The target was a GntR family transcriptional regulator from Bacillota.

Target sequence: MFTIDVMSRVPVYEQLIKQVEDQVLKGIMKEGDKMPSVRSLSMELSTNPNTIQKAYMELDRRGILVSVPGKGSFISAEALKIVGNQSKEKLSDLKEIVRKLAYAGVSKSEITDMIEEVYKRI

Starting nanobody, numbered sequentially along the chain: QVQLQESGGGLVQAGGSLRLSCAASGSISDDTYMGWYRQAPGKQRELVAVIKRRVTLYADSVKGRFTISRDNAKNTVYLQMDSLRPEDTAVYYCNAWEYGPDGEQYWGQGTQVTVSS

The predicted pose of the binder on its target:
């Protein structure tokens, strides 16, 4: 399900792109899943179809969607890898946070336990 | 104008393999989708696999058995079909399109694949 925040400074089509990427990352949308039609989503969200089309074209350009004439747009086999790679830039930040925690006396096991808790909730 | 020519079809026993090729004449960009559809007697044409750059989509019925690949230098797309089953018997059509308002769709003439038990 998608939502639009009309109060946001983020353009509507970018809001849609982010929601698709988040759902792919979380495993809610998986390879081969069919996107709502441009018309159907435009009606559901009360949003100009051209805005929905713009979002779908950008997701296609990024390789997250595969657009098949007469059948619609589908989550690609590569979507999770693509979205996951976008998230990996955070590794440098994480390394620095862990370094600061270690200096503050947080043990390796405390950090490892927190990591395991996060992965359990995925 | 793009013309597509399939090759590599034939008769094979179940469990066997075939490799289909589709050569495109004319200008094909990296942003052009290329793919394969198939049509068995008495059935509607169904999508098998598509590729654009390195991005792919497979029908559930062929995942893990079929692999689509593309050689942009030769303007050729391939379908490696392994672990073939009698249910894979069909005419296989090469297809190309660009997503967008001005995109055109192109079709080959098809190549027969027959899988005997």
């Amino acid at each position: 399900m998608f939502t639009i925040d009309v109060m946001s400074r983020v353009p509507v089509y970018e809001q849609l792109i982010k929601q698709v990427e988040d759902q792919v990352l979380k495993g809610i949308m998986k390879e081969g899943d069919k996107m709502p039609s441009v018309r159907s989503l435009s009606m559901e969200l009360s949003t100009n179809p051209n805005t929905i089309q713009k979002a779908y074209m950008e997701l296609d350009r990024r390789g997250i969607l595969v657009s098949v004439p007469g059948k619609g747009s589908f989550i690609s086999a590569e979507a999770l890898k693509i979205v996951g790679n976008q998230s990996k830039e955070k590794l440098s930040d994480l390394k620095e946070i862990v370094r600061k925690l270690a200096y503050a006396g947080v043990s390796k096991s405390e950090i490892t336990d927190m990591i395991e808790e996060v992965y359990k909730r995925i | 104008q793009v013309q597509l020519q399939e090759s590599g079809g034939g008769l094979v026993q179940a469990g066997g393999s075939l490799r289909l090729s589709c050569a495109a004449s004319g200008s094909i960009s990296d942003d052009t989708y290329m793919g394969w559809y198939r049509q068995a007697p008495g059935k509607q044409r169904e999508l098998v696999a598509v590729i654009k750059r390195r991005v792919t989509l497979y029908a559930d019925s062929v995942k893990g058995r079929f692999t689509i690949s593309r050689d942009n230098a030769k303007n050729t797309v391939y379908l490696q079909m392994d672990s073939l089953r009698p249910e894979d018997t069909a005419v296989y059509y090469c297809n190309a399109w660009e997503y967008g308002p001005d995109g055109e769709q192109y079709w080959g003439q098809g190549t027969q694949v027959t899988v005997s038990s």

All structures and binding effects described here were predicted by computation, not measured.

Y33W+R54F+T56I+Y99F scored far below the starting design. The variant could not be placed reliably on the target. Originally, binder Tyr33, Thr56 and Tyr99 had hydrogen-bonded to target Asp60, Glu78 and Gln53, respectively, so removing their hydroxyls together may have been costly.

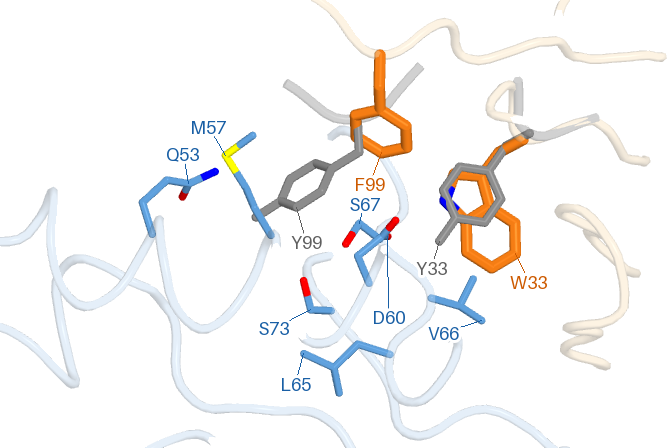
Y99F and Y33W laid onto the earlier pose near target Gln53, Asp60 and Ser67, with old side chains gray, new ones orange and target residues blue. Only one of the repeated predictions is pictured each time, with dashes for its possible hydrogen bonds; some don't hold up in repeat predictions, and the text doesn't count them.

Y99G+Q105N also ranked far worse than the start, with no dependable binding mode. Glycine removed the ring that had rested against target Met57, Asp60 and Ser67, while asparagine shortened a side chain that had reached target Pro69. Lost packing or a floppier CDR3 could have been responsible.

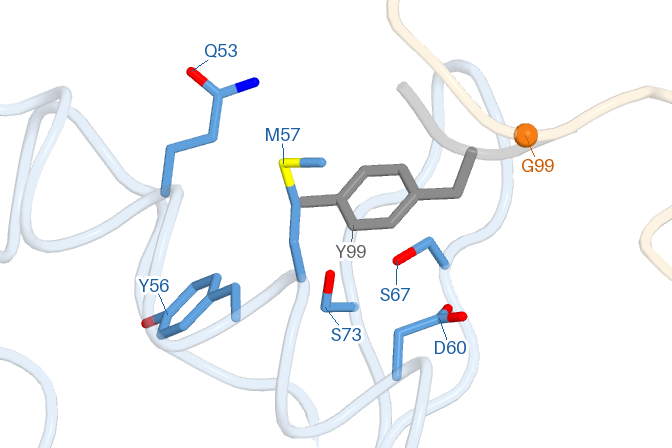
Y99G beside target Gln53, Met57, Asp60 and Ser67.

With Y99L+G100P, predicted binding improved, and this became the best design so far. Binder Leu99 retained only the packing against target Asp60, Pro100 grazed target Met57, and binder Tyr33 lost its hydrogen bond to the target Ser67 backbone. These contacts did not explain the gain, though proline may have stiffened CDR3 in a useful shape.

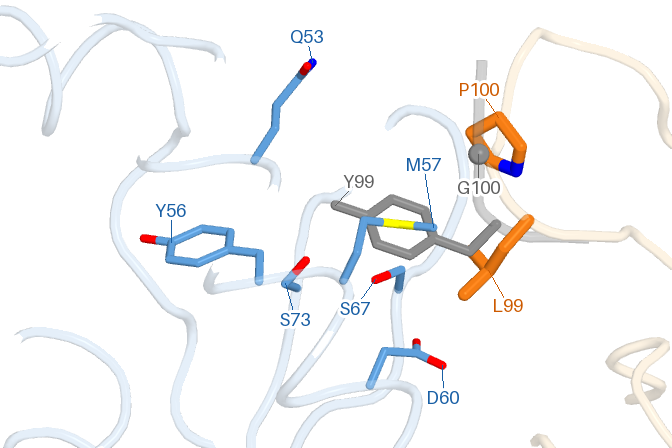
Y99L and G100P near target Met57, Asp60 and Ser67.

V50M+T56W was expected to reduce affinity sharply relative to that design. No convincing complex emerged. Binder Val50 had lightly touched target Val66, and Thr56 had hydrogen-bonded to target Ala77 and Glu78, so the larger replacements may have crowded CDR2 out of position.

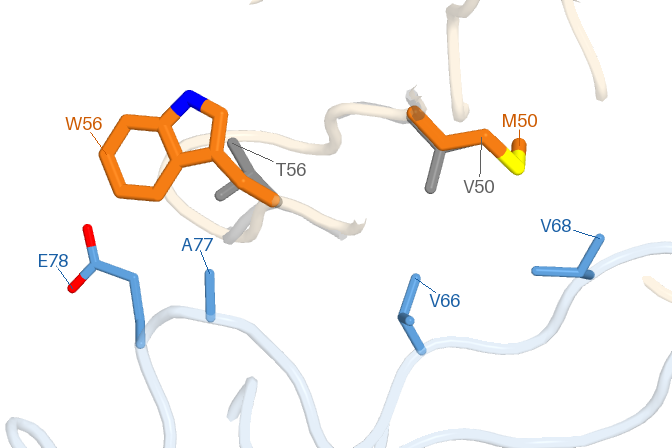
T56W and V50M with target Val66, Val68, Ala77 and Glu78.

V55T+T56F+L99S+P101L scored far below the best design so far. Binder Thr55 still sat against target Gly63, and Phe56 kept the backbone pairing with target Ala77 but lost the hydrogen bonds to Glu78. In CDR3, Ser99 made no lasting contact, and position 101 switched from target Pro69 to Gln53. Losses in both loops probably contributed.

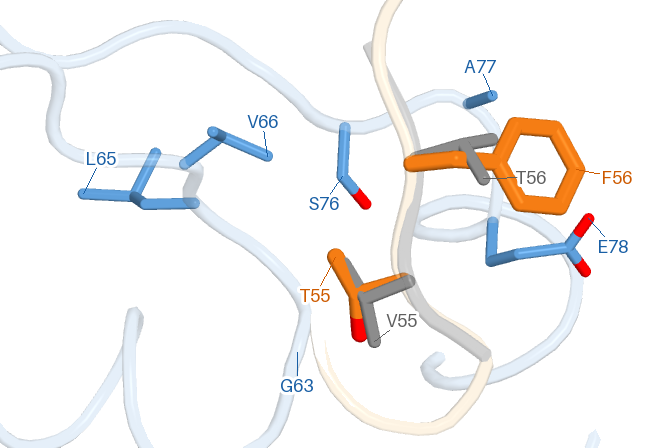
T56F and V55T near target Gly63, Ala77 and Glu78.

L57F+L99Y ranked worse. Binder Phe57 covered target Val66 and Phe74 as leucine had, while Tyr99 regained packing on target Met57 and Ser67 and bonded to the Gln53 backbone. Despite further gains elsewhere, binder Thr56 lost its backbone pairing with target Ala77, and binder Lys63 its packing against target Glu31. Those losses may have outweighed the added contacts.

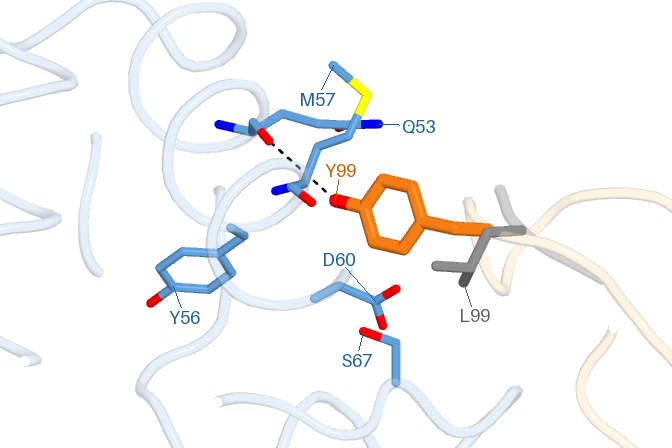
L99Y among target Gln53, Met57, Asp60 and Ser67.

Y33H+L99I left predicted binding essentially unchanged and was not kept. In CDR1, His33 preserved the hydrogen bond to target Asp60 without tyrosine's packing, while binder Ile99 touched both target Met57 and Asp60. The changes may have offset each other, or the bond may have mattered more than the packing.

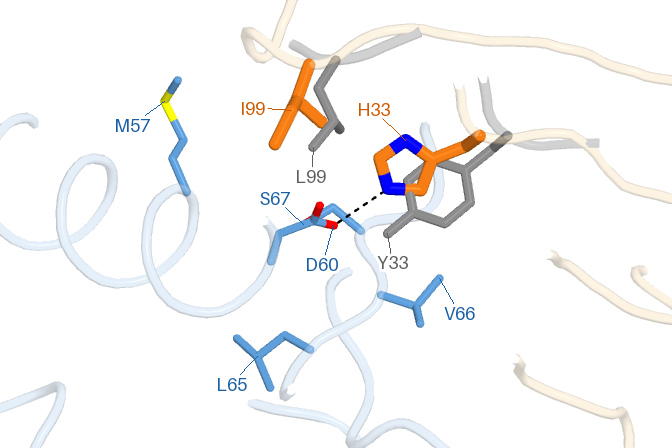
Y33H and L99I near target Met57, Asp60 and Val66.

K52Y+R54S+Y58M+L99A was expected to hurt greatly, and its placement was uncertain. Binder Arg54 and Tyr58 had been peripheral, so the likelier causes lay at target Asp60: tyrosine could not replace the salt bridge from binder Lys52, and alanine offered less packing surface than Leu99.

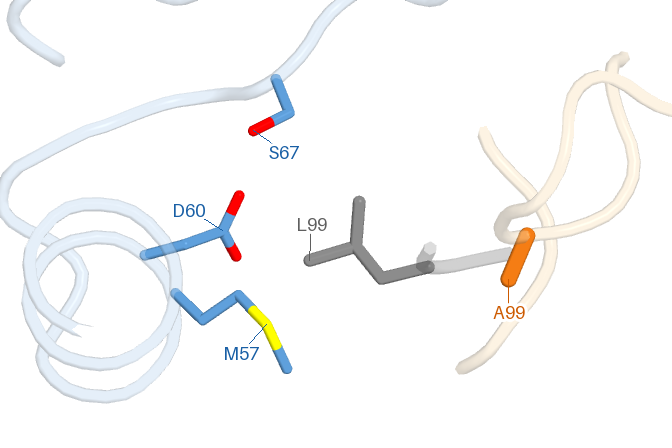
L99A beside target Met57, Asp60 and Ser67.

V55A+W97Y scored above the best design so far and was carried forward. Binder Ala55 still fitted against target Gly63. In CDR3, Tyr97 kept the bond to the target Ser67 backbone and the contact with Pro69, and packed against Ser67 instead of Val68. Framework Leu47 now met target Val68, binder Tyr33 regained its bond to Ser67, and binder Thr56 added packing on target Glu78, although framework Lys63 lost its salt bridge to target Glu31. The smaller side chains may have allowed closer seating.

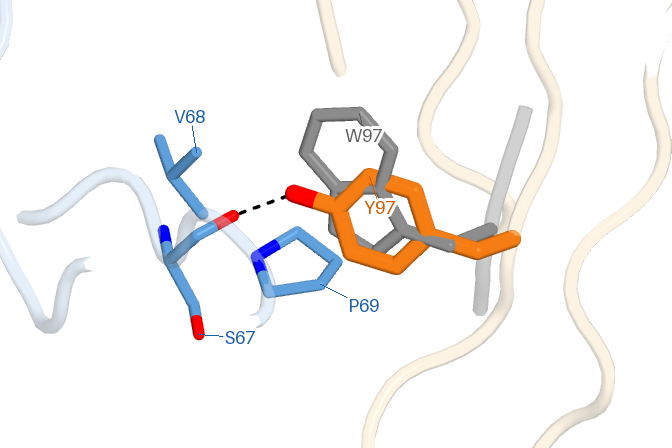
W97Y against target Ser67, Val68 and Pro69.

Predicted binding was reduced by Y33Q+R54K. Binder Gln33 reached the target Ser67 backbone but gave up the Asp60 hydrogen bond and the ring's packing, and binder Tyr97 lost its own bond to Ser67. Because binder Lys54 remained at the fringe, position 33 seemed the likelier cause.

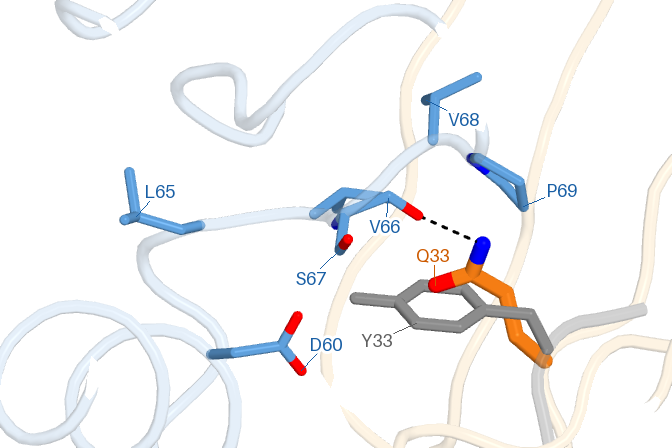
Y33Q near target Asp60, Val66 and Ser67.

R54K+T56K+Y97H+L99P ranked far worse. Binder Lys54 stayed marginal, and Lys56 kept its backbone bonds but lost threonine's side-chain bond to target Glu78 without forming a salt bridge. In CDR3, His97 touched only target Pro69, and Pro99 disengaged. A looser hold around target Ser67 probably added to the cost.

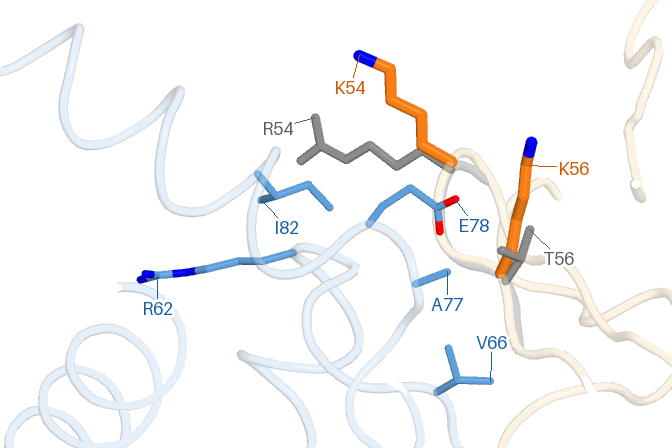
T56K and R54K with target Arg62, Ala77, Glu78 and Ile82.

For Y33S+K52R+A55R+L99I, predicted binding was greatly reduced. With no trustworthy pose, the cause remained open. Serine removed the binder ring that had covered target Asp60, Val66 and Ser67, and binder Arg55 may have been too large for the spot against target Gly63.

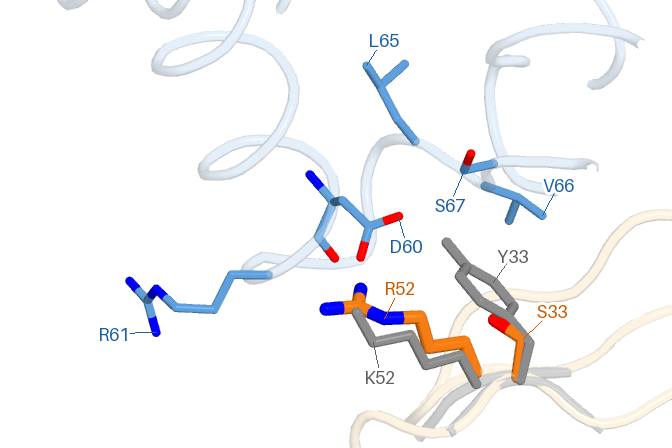
Y33S and K52R laid onto the earlier pose near target Asp60, Arg61 and Ser67.

R54S+T56E was expected to reduce affinity. Binder Ser54 only brushed the target. Glu56 preserved the backbone bonds to target Ala77 and Glu78 but put a negative charge beside Glu78, plausibly trading a hydrogen bond for repulsion.

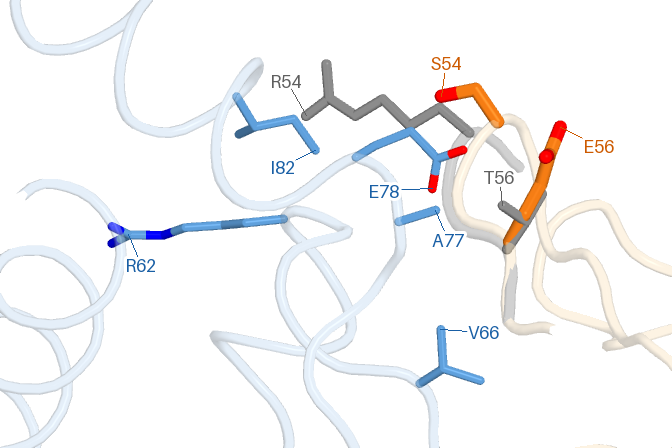
T56E and R54S near target Arg62, Ala77 and Glu78.

Y33H+Q105W scored about level with the best design so far, which stayed in place. Binder His33 again kept only the bond to target Asp60, and Trp105 lay against target Pro69 as glutamine had. Packing shifted around target Val66, Val68 and Pro69, with no evident net benefit.

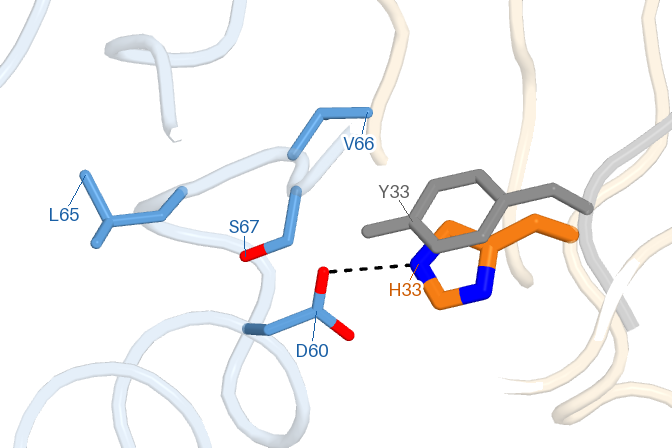
Y33H beside target Asp60, Val66 and Ser67.

Y33H+K52R+R54A+Y58P was expected to enhance affinity and became the best design so far. Binder Arg52 kept the salt bridge to target Asp60, added hydrogen bonds to the Asp60 and Arg61 backbones, and packed against Arg61. Binder His33 held its bond to Asp60, Val50 gained packing on target Val66, and binder Ala54 and Pro58 made only glancing contact. Arginine's reach and extra hydrogen-bond donors offered the clearest explanation, but K52R was never tested alone and had also appeared in a much poorer variant.

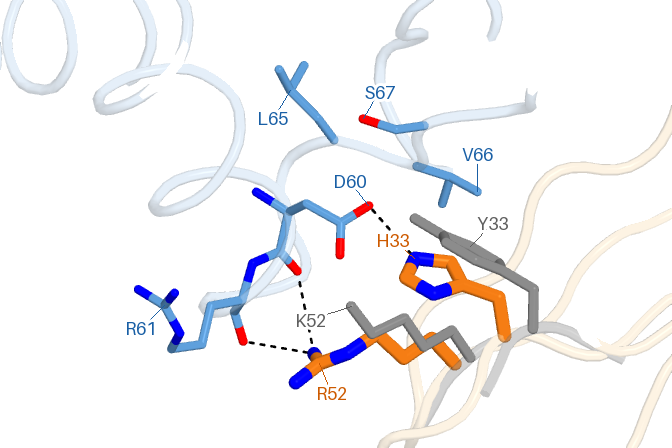
Y33H and K52R with target Asp60, Arg61 and Val66.

Y97R+L99I scored far below that design. Binder Arg97 still touched target Pro69 but lost both packing and hydrogen bonding at Ser67, and binder Ile99 made no persistent contact. Isoleucine had been tolerated earlier, which pointed toward Y97R, although the surrounding sequence had since changed.

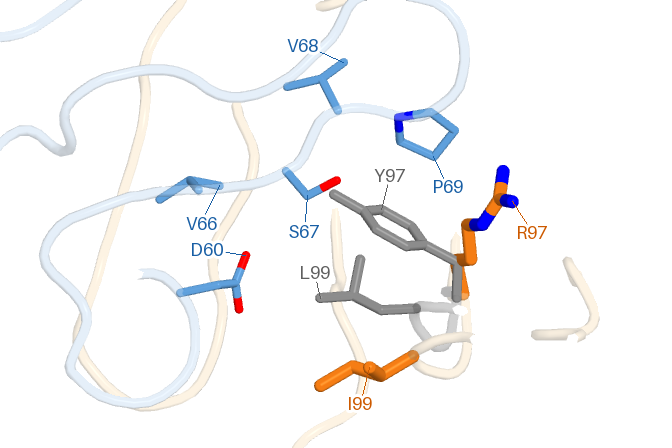
Y97R and L99I near target Asp60, Ser67 and Pro69.

The best design overall carried Y33H+K52R+R54A+V55A+Y58P+W97Y+Y99L+G100P. It ranked far better than the start, and its interface was predicted with confidence.

Final sequence: QVQLQESGGGLVQAGGSLRLSCAASGSISDDTHMGWYRQAPGKQRELVAVIRRAATLPADSVKGRFTISRDNAKNTVYLQMDSLRPEDTAVYYCNAYELPPDGEQYWGQGTQVTVSS

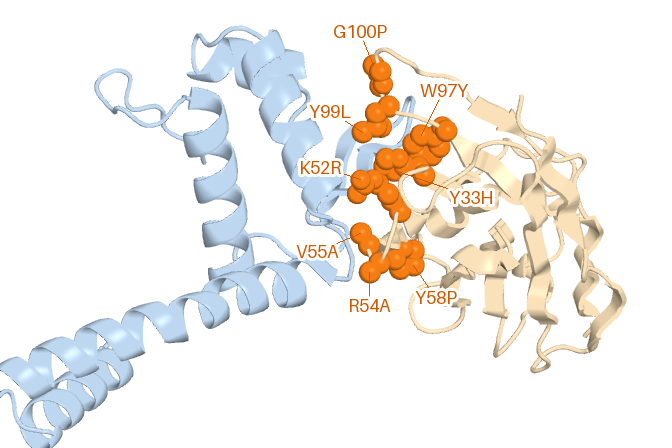
The final complex, with the target pale blue, the binder pale orange and side chains that differ from the start as orange spheres.

The predictions favored a binder that surrounded target Asp60 with a hydrogen-bonding ring at position 33 (histidine or tyrosine), a positive charge at 52 (arginine in the best design) and leucine at 99, next to Pro100. Along target Ser67 to Pro69, they favored an aromatic residue at binder position 97 that could bond to the backbone, as tyrosine and tryptophan did. In CDR2, they favored a small residue at 55 against target Gly63, leucine at 57 over target Val66 and Phe74, and Thr56 bonded to target Ala77 and Glu78.

Every variant that replaced binder Thr56 ranked worse, as did those with glutamine, serine or tryptophan at 33, histidine or arginine at 97, or a very small residue or proline at 99. Because mutations always came in groups, these were provisional choices to avoid, with their individual effects unresolved.